# Notebook: nanobody mutations against a Thiothrix DUF7659 protein

The site opens on a phenylalanine: a large, greasy ring on a strand of the target, where a binder can cover it with greasy side chains of its own. The target is a DUF7659 family protein from Thiothrix, and the binder is a nanobody. Every structure and every binding effect described here is computed; none has been measured in a laboratory.

Target sequence: MKSRTEYHESGITAILDKYGAFFAFSQGQYNRNAKTGVEYTSFGSGLLVPKPHAEAVAAELVENSTNAVKQDINENGITAIIKRELSNHEYGYTRDIADTLSVLEPYGVTAQQVQAIADSMDWSDY

Starting nanobody sequence: QVQLQESGGGLVQAGGSLRLSCAASGRTLSDYLVGWFRQAPGTEREFVAAIVWSNGDAYYADSVKGRFTISIDKAKNTVYLQMNSLKPEDTAVYYCAALRGAGRRILFAYWGQGTQVTVSS

Predicted starting complex, target first:
Amino acid sequence: MKSRTEYHESGITAILDKYGAFFAFSQGQYNRNAKTGVEYTSFGSGLLVPKPHAEAVAAELVENSTNAVKQDINENGITAIIKRELSNHEYGYTRDIADTLSVLEPYGVTAQQVQAIADSMDWSDY
Amino acid sequence: QVQLQESGGGLVQAGGSLRLSCAASGRTLSDYLVGWFRQAPGTEREFVAAIVWSNGDAYYADSVKGRFTISIDKAKNTVYLQMNSLKPEDTAVYYCAALRGAGRRILFAYWGQGTQVTVSS
Repeated sequence: MKSRTEYHESGITAILDKYGAFFAFSQGQYNRNAKTGVEYTSFGSGLLVPKPHAEAVAAELVENSTNAVKQDINENGITAIIKRELSNHEYGYTRDIADTLSVLEPYGVTAQQVQAIADSMDWSDY
Repeated sequence: QVQLQESGGGLVQAGGSLRLSCAASGRTLSDYLVGWFRQAPGTEREFVAAIVWSNGDAYYADSVKGRFTISIDKAKNTVYLQMNSLKPEDTAVYYCAALRGAGRRILFAYWGQGTQVTVSS
């Protein structure tokens, strides 16, 4: 089963490659990735985008998050996703669904759904 | 937890203006950019505008250039969309989305619930 971040990461990589955008956290990284004659703008947090493509990159990065959530649900179903995030956010140790709810906000789940699924799982090894 | 709330929608006659707001409580609205998208019944959601949180650079769909202006008020943790010279084809549910980071190279969008804009002729 793919992780939640894997659904987002592949689309982000594809969008950046398509438009010649890249992350750079130093001048050396910028110099190695920037193409001669291309003007770049910053989207923040080290993300550099060719100015002619800034509108398209902005739109596609936002929509990638929606598409990643849809793909995750289509491939796995919401019950399996909740089980995955409960395990990944250490519910077996903490007995607290708060982190799971936080990361699943875009999936439209309720606290009741998450708690019911948590109660149905075997946590006896914790 | 980020929860986005849009406001400012409503009914307006063609040629009129509205100002939409997108606000969050708790955490800074975005690490990258905030966008407005819209969806009319029977259509795909379409990009309207975006603004880079750190520097205020703004980008617009061709259909709204010169009529809409996106802006930031960082002190209020809010993004505005000023919509002027409204047309019936601007009728849609308008959504804001905030693009946030989760570690290097990982980006998530958080969406509001939407606000209805209806432009009558």

Numbering runs sequentially along each chain, so the nanobody positions do not follow an antibody numbering scheme.

That phenylalanine is target F43. In the starting model, three nanobody residues pack against it: L33 in CDR1, and V52 and Y59 in CDR2. Y59 also covers target A54 and E55. Nearby, Y32 in CDR1 rests on target F23, G44, S45 and L47. CDR3 reaches along the target's helices, with L99 on L61, L107 on I12 and F108 on R4 and H8. At the framework edge, R45 forms a salt bridge with target E63.

Each mutant below is built on the working design, which is the best design so far. A mutant replaces it only if it is predicted to bind more tightly.

## 1. R104K and L107T

This mutant carries two CDR3 mutations, R104K and L107T. It is predicted to bind far more weakly than the working design, which stays unchanged. Before the mutations, R104 packs on target F25 and L107 on target I12. Afterwards the model finds no dependable placement for either new residue. Lysine keeps arginine's positive charge but lacks its broad, flat end group, which may matter against the ring of F25. The separate effect of L107T is unknown.

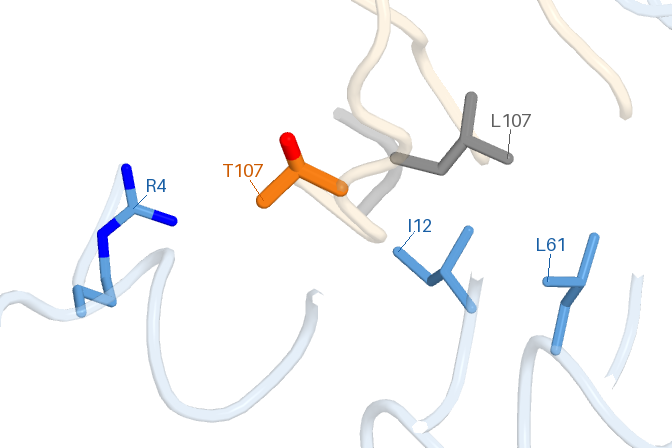
Close-up of L107T, with the old side chain in gray, the new one in orange and target residues R4, I12 and L61 in blue. Here and below, any dashes link polar atoms that lie close in one sampled model; some don't hold up in repeat predictions, and the text doesn't count them.

## 2. Y59A and R105L

Y59A in CDR2 is joined by R105L in CDR3. Predicted binding is far weaker, and the working design stands. Y59 had covered target F43, A54 and E55, while R105 had packed on target F23. Neither replacement has a contact that can be read with confidence. Alanine removes nearly all of tyrosine's side chain, so lost coverage of F43 is a likely contributor, though R105L could share the blame.

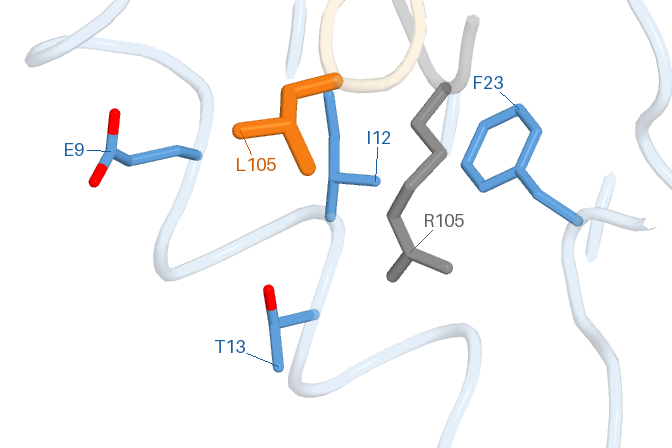
Close-up of R105L with target residues E9, I12, T13 and F23.

## 3. L33M and L99R

Here L33M in CDR1 is combined with L99R in CDR3. The pair is predicted to bind far more weakly, so neither mutation is kept. L33 had packed on target F43 and A58, and L99 on target L61. The modelled interface is no longer reliable at either position. Arginine probably sits poorly here, because it puts a charge where leucine had met another leucine. Methionine is a much milder change, and its own effect cannot be separated.

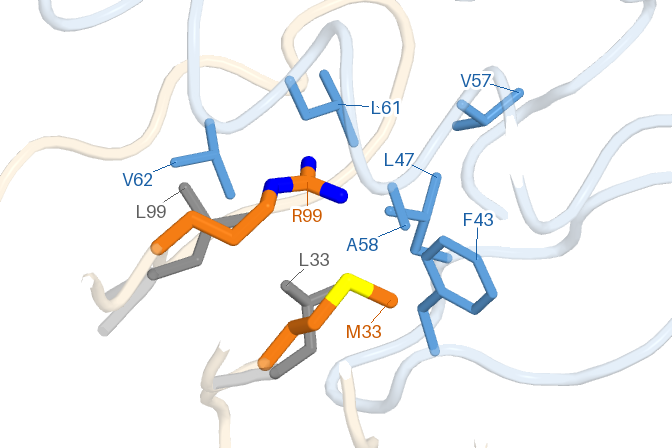
Close-up of L33M and L99R, laid onto the earlier design's pose, with target residues F43, L47, V57, A58, L61 and V62.

## 4. Y59N and L99N

Two asparagines enter together, through Y59N in CDR2 and L99N in CDR3. The result is a mutant predicted to bind far more weakly, and the working design is retained. The old side chains had covered target F43, A54 and E55 from position 59, and target L61 from position 99. No trustworthy new contacts replace them. Asparagine is smaller than tyrosine and more polar than leucine, so both swaps plausibly cost greasy contact.

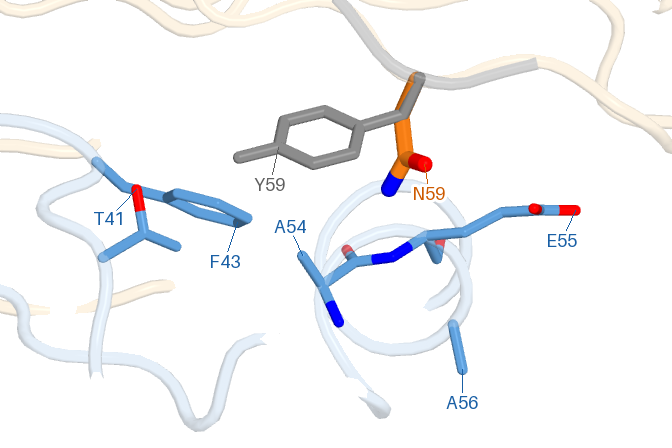
Close-up of Y59N, laid onto the earlier design's pose, with target residues T41, F43, A54, E55 and A56.

## 5. L33F and Y59D

The mutations are L33F in CDR1 and Y59D in CDR2. Together they are predicted to bind far more weakly than the working design, which carries on as before. Both original residues pack on target F43; L33 also touches A58, and Y59 also touches A54 and E55. The model gives no firm position for the new pair. Aspartate brings a negative charge close to target E55, which is also negative, so repulsion is a reasonable suspicion.

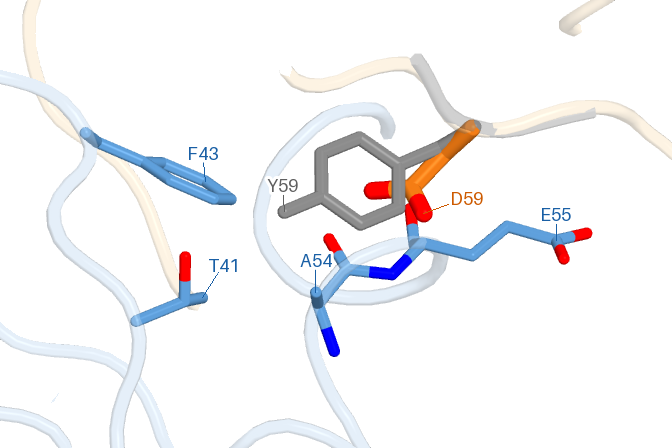
Close-up of Y59D, laid onto the earlier design's pose, with target residues T41, F43, A54 and E55.

## 6. L33P and Y59H

This mutant joins L33P in CDR1 to Y59H in CDR2. It, too, is predicted to bind far more weakly, and it is set aside. The same contacts are at stake: L33 on target F43 and A58, and Y59 on target F43, A54 and E55. Neither can be traced with confidence afterwards. Histidine keeps an aromatic ring but is smaller than tyrosine, so it probably covers less of the target. Proline may add its own cost, which this pair cannot isolate.

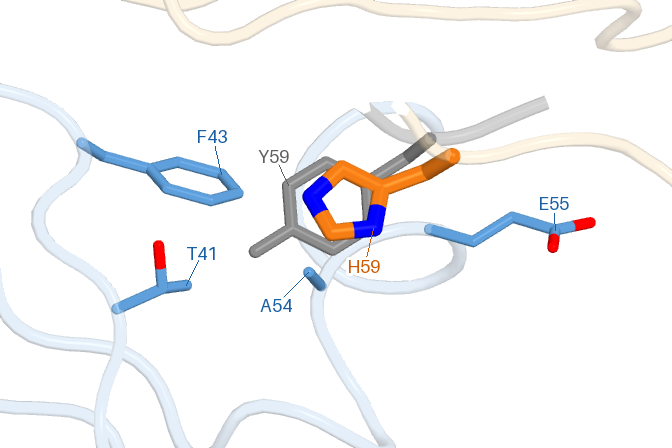
Close-up of Y59H with target residues T41, F43, A54 and E55.

## 7. D57V and Y59D

Both mutations, D57V and Y59D, lie in CDR2. The mutant is predicted to bind far more weakly, leaving the working design in place. D57 had made a hydrogen bond to target T41, while Y59 had packed on target F43, A54 and E55. No replacement contacts can be assigned securely. Valine's side chain cannot hydrogen-bond, so the link to T41 is presumably lost along with the tyrosine's coverage.

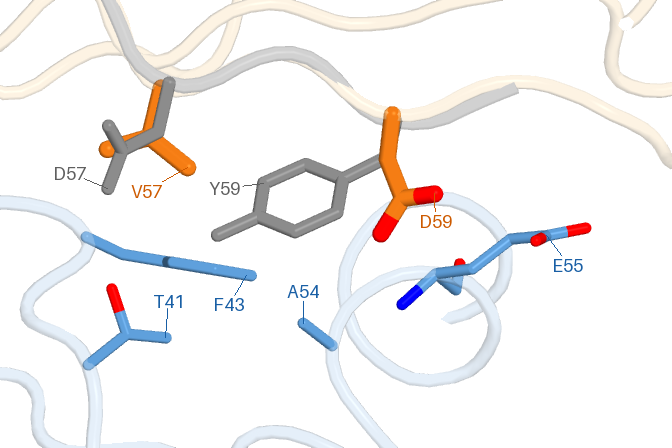
Close-up of Y59D and D57V, laid onto the earlier design's pose, with target residues T41, F43, A54 and E55.

## 8. L33A and L107I

L33A in CDR1 is paired with L107I in CDR3. Predicted binding falls far below that of the working design, which is kept. L33 had packed on target F43 and A58, and L107 on target I12. The new side chains have no well-defined place in the model. Alanine is much smaller than leucine and likely leaves F43 less covered. Isoleucine is so similar to leucine that the old contact with I12 does not explain what it contributes, if anything.

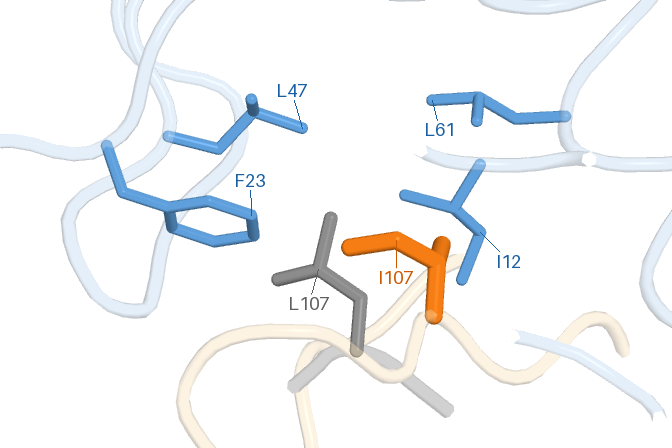
Close-up of L107I with target residues I12, F23, L47 and L61.

## 9. A102S and L107G

Two CDR3 mutations, A102S and L107G, make up this mutant. It is predicted to bind more tightly, and both mutations are carried forward. Position 102 has no steady target contact before or after. At position 107, packing on target I12 gives way to a hydrogen bond from the glycine's backbone to target H8.

The neighbours shift as well. I106 gains its own backbone hydrogen bond to H8 and packs on I12, giving up T5. R105 leaves F23 and forms a salt bridge with target E9. Glycine's lack of a side chain may let the loop resettle this way, but the pair does not prove which mutation is responsible.

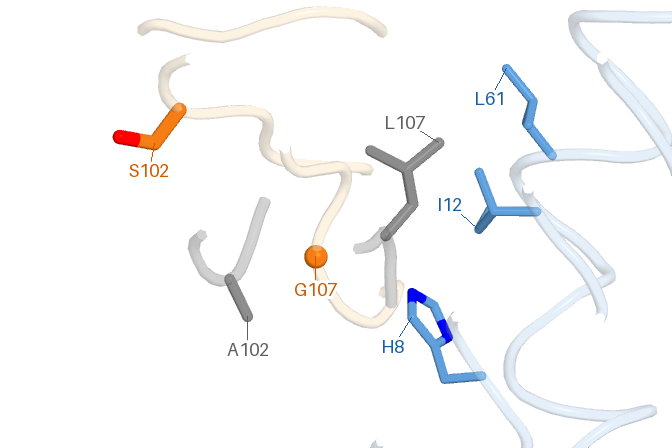
Close-up of L107G and A102S with target residues H8, I12 and L61.

## 10. Y32E and I106F

Y32E in CDR1 and I106F in CDR3 are now added to the updated working design. The mutant is predicted to bind far more weakly and is dropped. Y32 had packed on target F23, G44, S45 and L47. I106 had packed on target I12, F23 and L61, with its backbone hydrogen-bonded to H8. None of this can be confirmed in the new model. Glutamate places a negative charge beside greasy F23 and L47, a probable penalty; the part played by phenylalanine stays open.

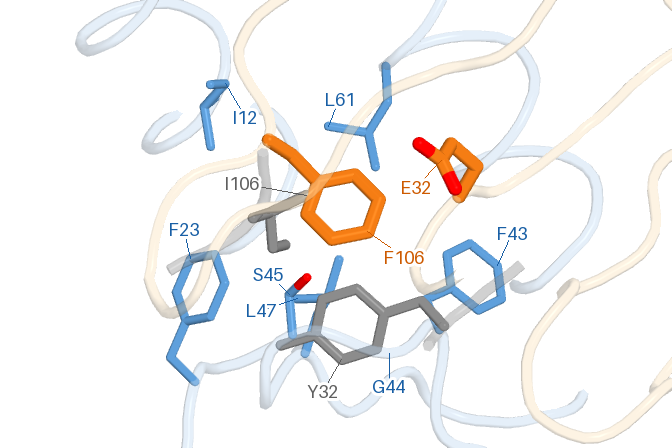
Close-up of I106F and Y32E with target residues I12, F23, F43, G44, S45, L47 and L61.

## 11. R104G and F108L

The CDR3 mutations R104G and F108L are tried together. They are predicted to bind far more weakly, and the working design does not change. R104 had packed on target F25, and F108 on target R4, T5 and H8. The model offers no secure contacts for the replacements. Glycine has no side chain with which to cover F25, and leucine lacks phenylalanine's ring, so both positions probably lose contact area.

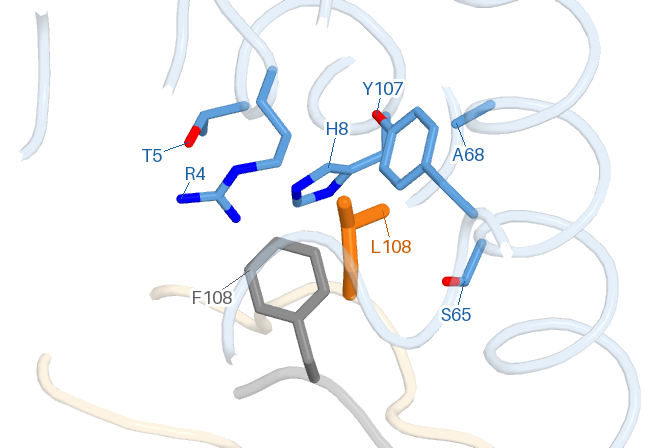
Close-up of F108L with target residues R4, T5, H8, S65, A68 and Y107.

## 12. Y32R and L99M

Y32R in CDR1 accompanies L99M in CDR3. This combination is predicted to bind far more weakly than the working design, and neither mutation is adopted. The tyrosine had covered target F23, G44, S45 and L47; the leucine had packed on target L61 and V62. Their successors cannot be placed reliably. Arginine sets a positive charge against a largely greasy patch, a likely drawback. Methionine remains greasy, and the contacts do not show whether it does harm.

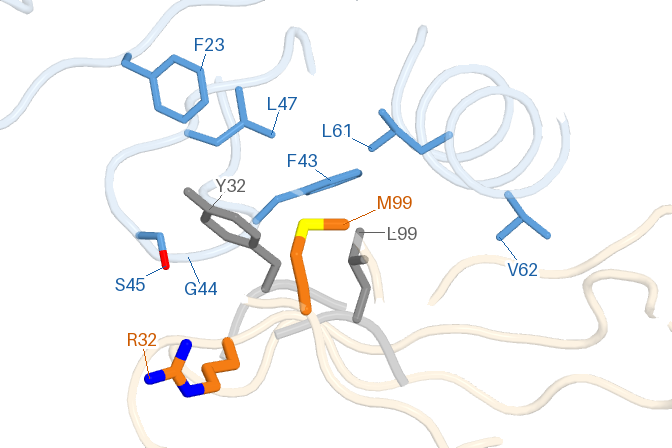
Close-up of Y32R and L99M with target residues F23, F43, G44, S45, L47, L61 and V62.

## 13. Y32H and A109V

This mutant has Y32H in CDR1 and A109V in CDR3. Its predicted binding is far weaker, and the working design remains. Y32 had packed on target F23, G44, S45 and L47. A109 had packed on target V62 while its backbone hydrogen-bonded to S65. Neither set of contacts survives in a form that can be trusted. Valine is bulkier than alanine and may crowd this close contact, although the smaller, more polar ring of histidine could matter just as much.

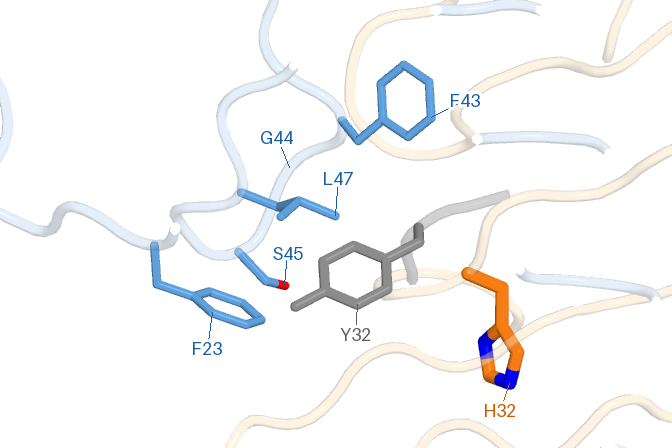
Close-up of Y32H, laid onto the earlier design's pose, with target residues F23, F43, G44, S45 and L47.

## 14. L33V and I106Y

The pair is L33V in CDR1 and I106Y in CDR3. Once again the mutant is predicted to bind far more weakly, and it is not kept. L33 had rested on target F43 and A58. I106 had packed on target I12, F23 and L61 and held H8 through its backbone. The new arrangement is too uncertain to read. Tyrosine is larger than isoleucine and carries a polar hydroxyl, so it may fit this greasy patch poorly. The leucine-to-valine change is small, and its share is unclear.

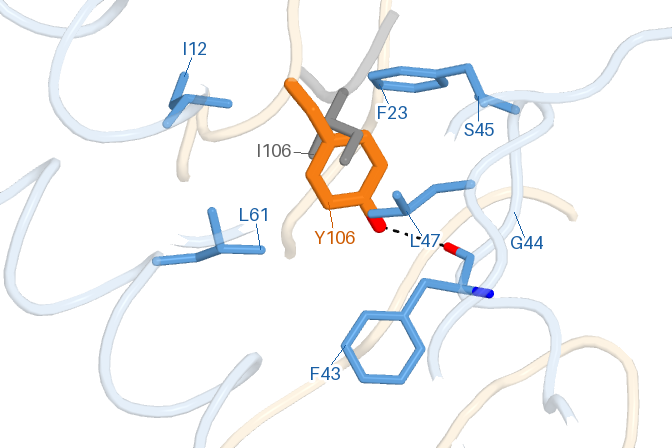
Close-up of I106Y with target residues I12, F23, F43, G44, S45, L47 and L61.

## 15. V52F and A109Q

V52F in CDR2 is combined with A109Q in CDR3. The mutant is predicted to bind far more weakly, so the working design is unchanged. V52 had packed on target F43, and A109 on target V62 with a backbone hydrogen bond to S65. The model gives no settled contacts for phenylalanine or glutamine. Both newcomers are much larger than the residues they replace, so crowding is a plausible cause at either position.

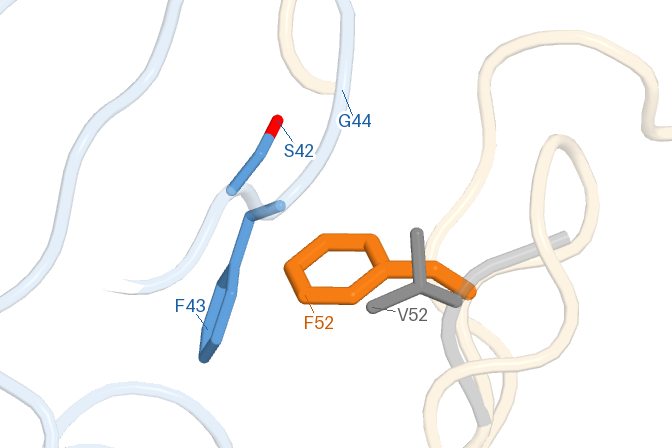
Close-up of V52F, laid onto the earlier design's pose, with target residues S42, F43 and G44.

## 16. R105L and I106R

Neighbouring CDR3 residues change here, through R105L and I106R. The mutant is predicted to bind far more weakly and goes no further. R105 had formed a salt bridge with target E9. I106 had packed on target I12, F23 and L61, with its backbone bonded to H8. No dependable contacts take their place. Leucine has no charge to pair with E9, while arginine brings one to a greasy patch, so the two swaps together probably put charge in the wrong place.

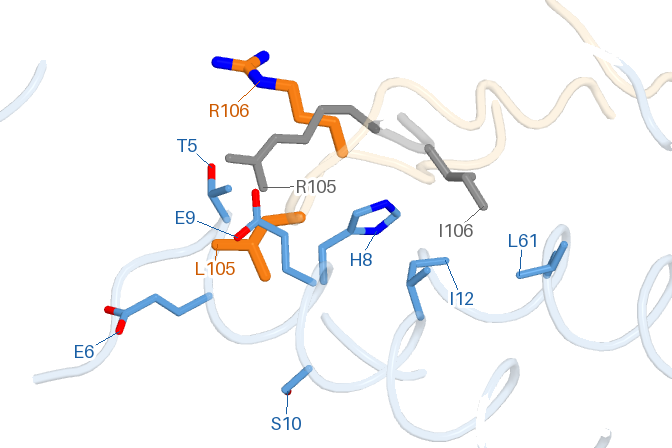
Close-up of I106R and R105L, laid onto the earlier design's pose, with target residues T5, E6, H8, E9, S10, I12 and L61.

## 17. G101I and G103R

Two CDR3 glycines are replaced, by G101I and G103R. The mutant is predicted to bind more tightly, and both mutations join the working design. G101 had no steady target contact; I101 packs on target F23, F43 and L47, and its backbone hydrogen-bonds to S45. G103 had only slight contact with F23, F25 and S45, whereas R103 packs on F25.

Y32 gives up F23, G44 and S45, while Y59 gains packing on T41. A greasy isoleucine suits the greasy side chains it meets, which may outweigh the contacts Y32 loses. The two mutations are not tested apart.

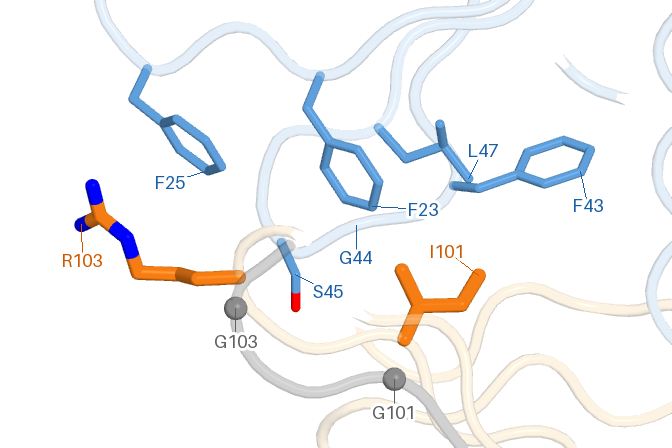
Close-up of G101I and G103R with target residues F23, F25, F43, G44, S45 and L47.

## The overall best design

The best design is the mutant from trial 17. It carries A102S, L107G, G101I and G103R, and is predicted to bind far more tightly than the starting nanobody.

Final nanobody sequence: QVQLQESGGGLVQAGGSLRLSCAASGRTLSDYLVGWFRQAPGTEREFVAAIVWSNGDAYYADSVKGRFTISIDKAKNTVYLQMNSLKPEDTAVYYCAALRISRRRIGFAYWGQGTQVTVSS

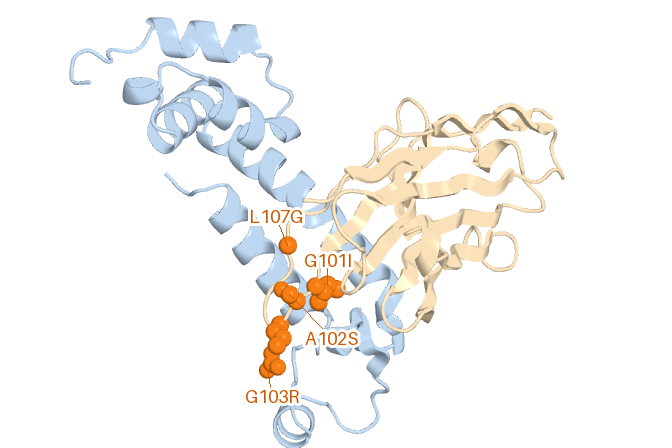
The whole final complex, with the target in pale blue, the binder in pale orange and the side chains that differ from the start as orange spheres.

## What this target wants from a binder

The predictions favor greasy coverage of target F43. In the final model, L33, V52, Y59 and I101 share that work. At position 59 they favor tyrosine: alanine, asparagine, aspartate and histidine are all predicted to do far worse, though always beside a second mutation. Leucine at 33 also outlasts every replacement tried, with the same doubt.

Across F23, F25 and L47, the favored additions are isoleucine at 101 and arginine at 103. Y32 is a subtler case. Glutamate, arginine and histidine all fare badly there, yet the best design gives up most of the tyrosine's contacts, so its role may depend on what CDR3 offers.

Along the helices, the predictions favor leucine at 99 against L61 and V62, isoleucine at 106 against I12, L16, F23 and L61, and small alanine at 109 beside V62. Glycine is favored at 107, where threonine and isoleucine do not help. R45, paired with target E63, is never varied, so its importance is untested.

What to avoid, on these predictions, is charge against the greasy patches, extra bulk at 52, 106 or 109, and loss of the ring at 59. Because every mutant changes two residues at once, these remain leads for single-mutation tests, not settled rules.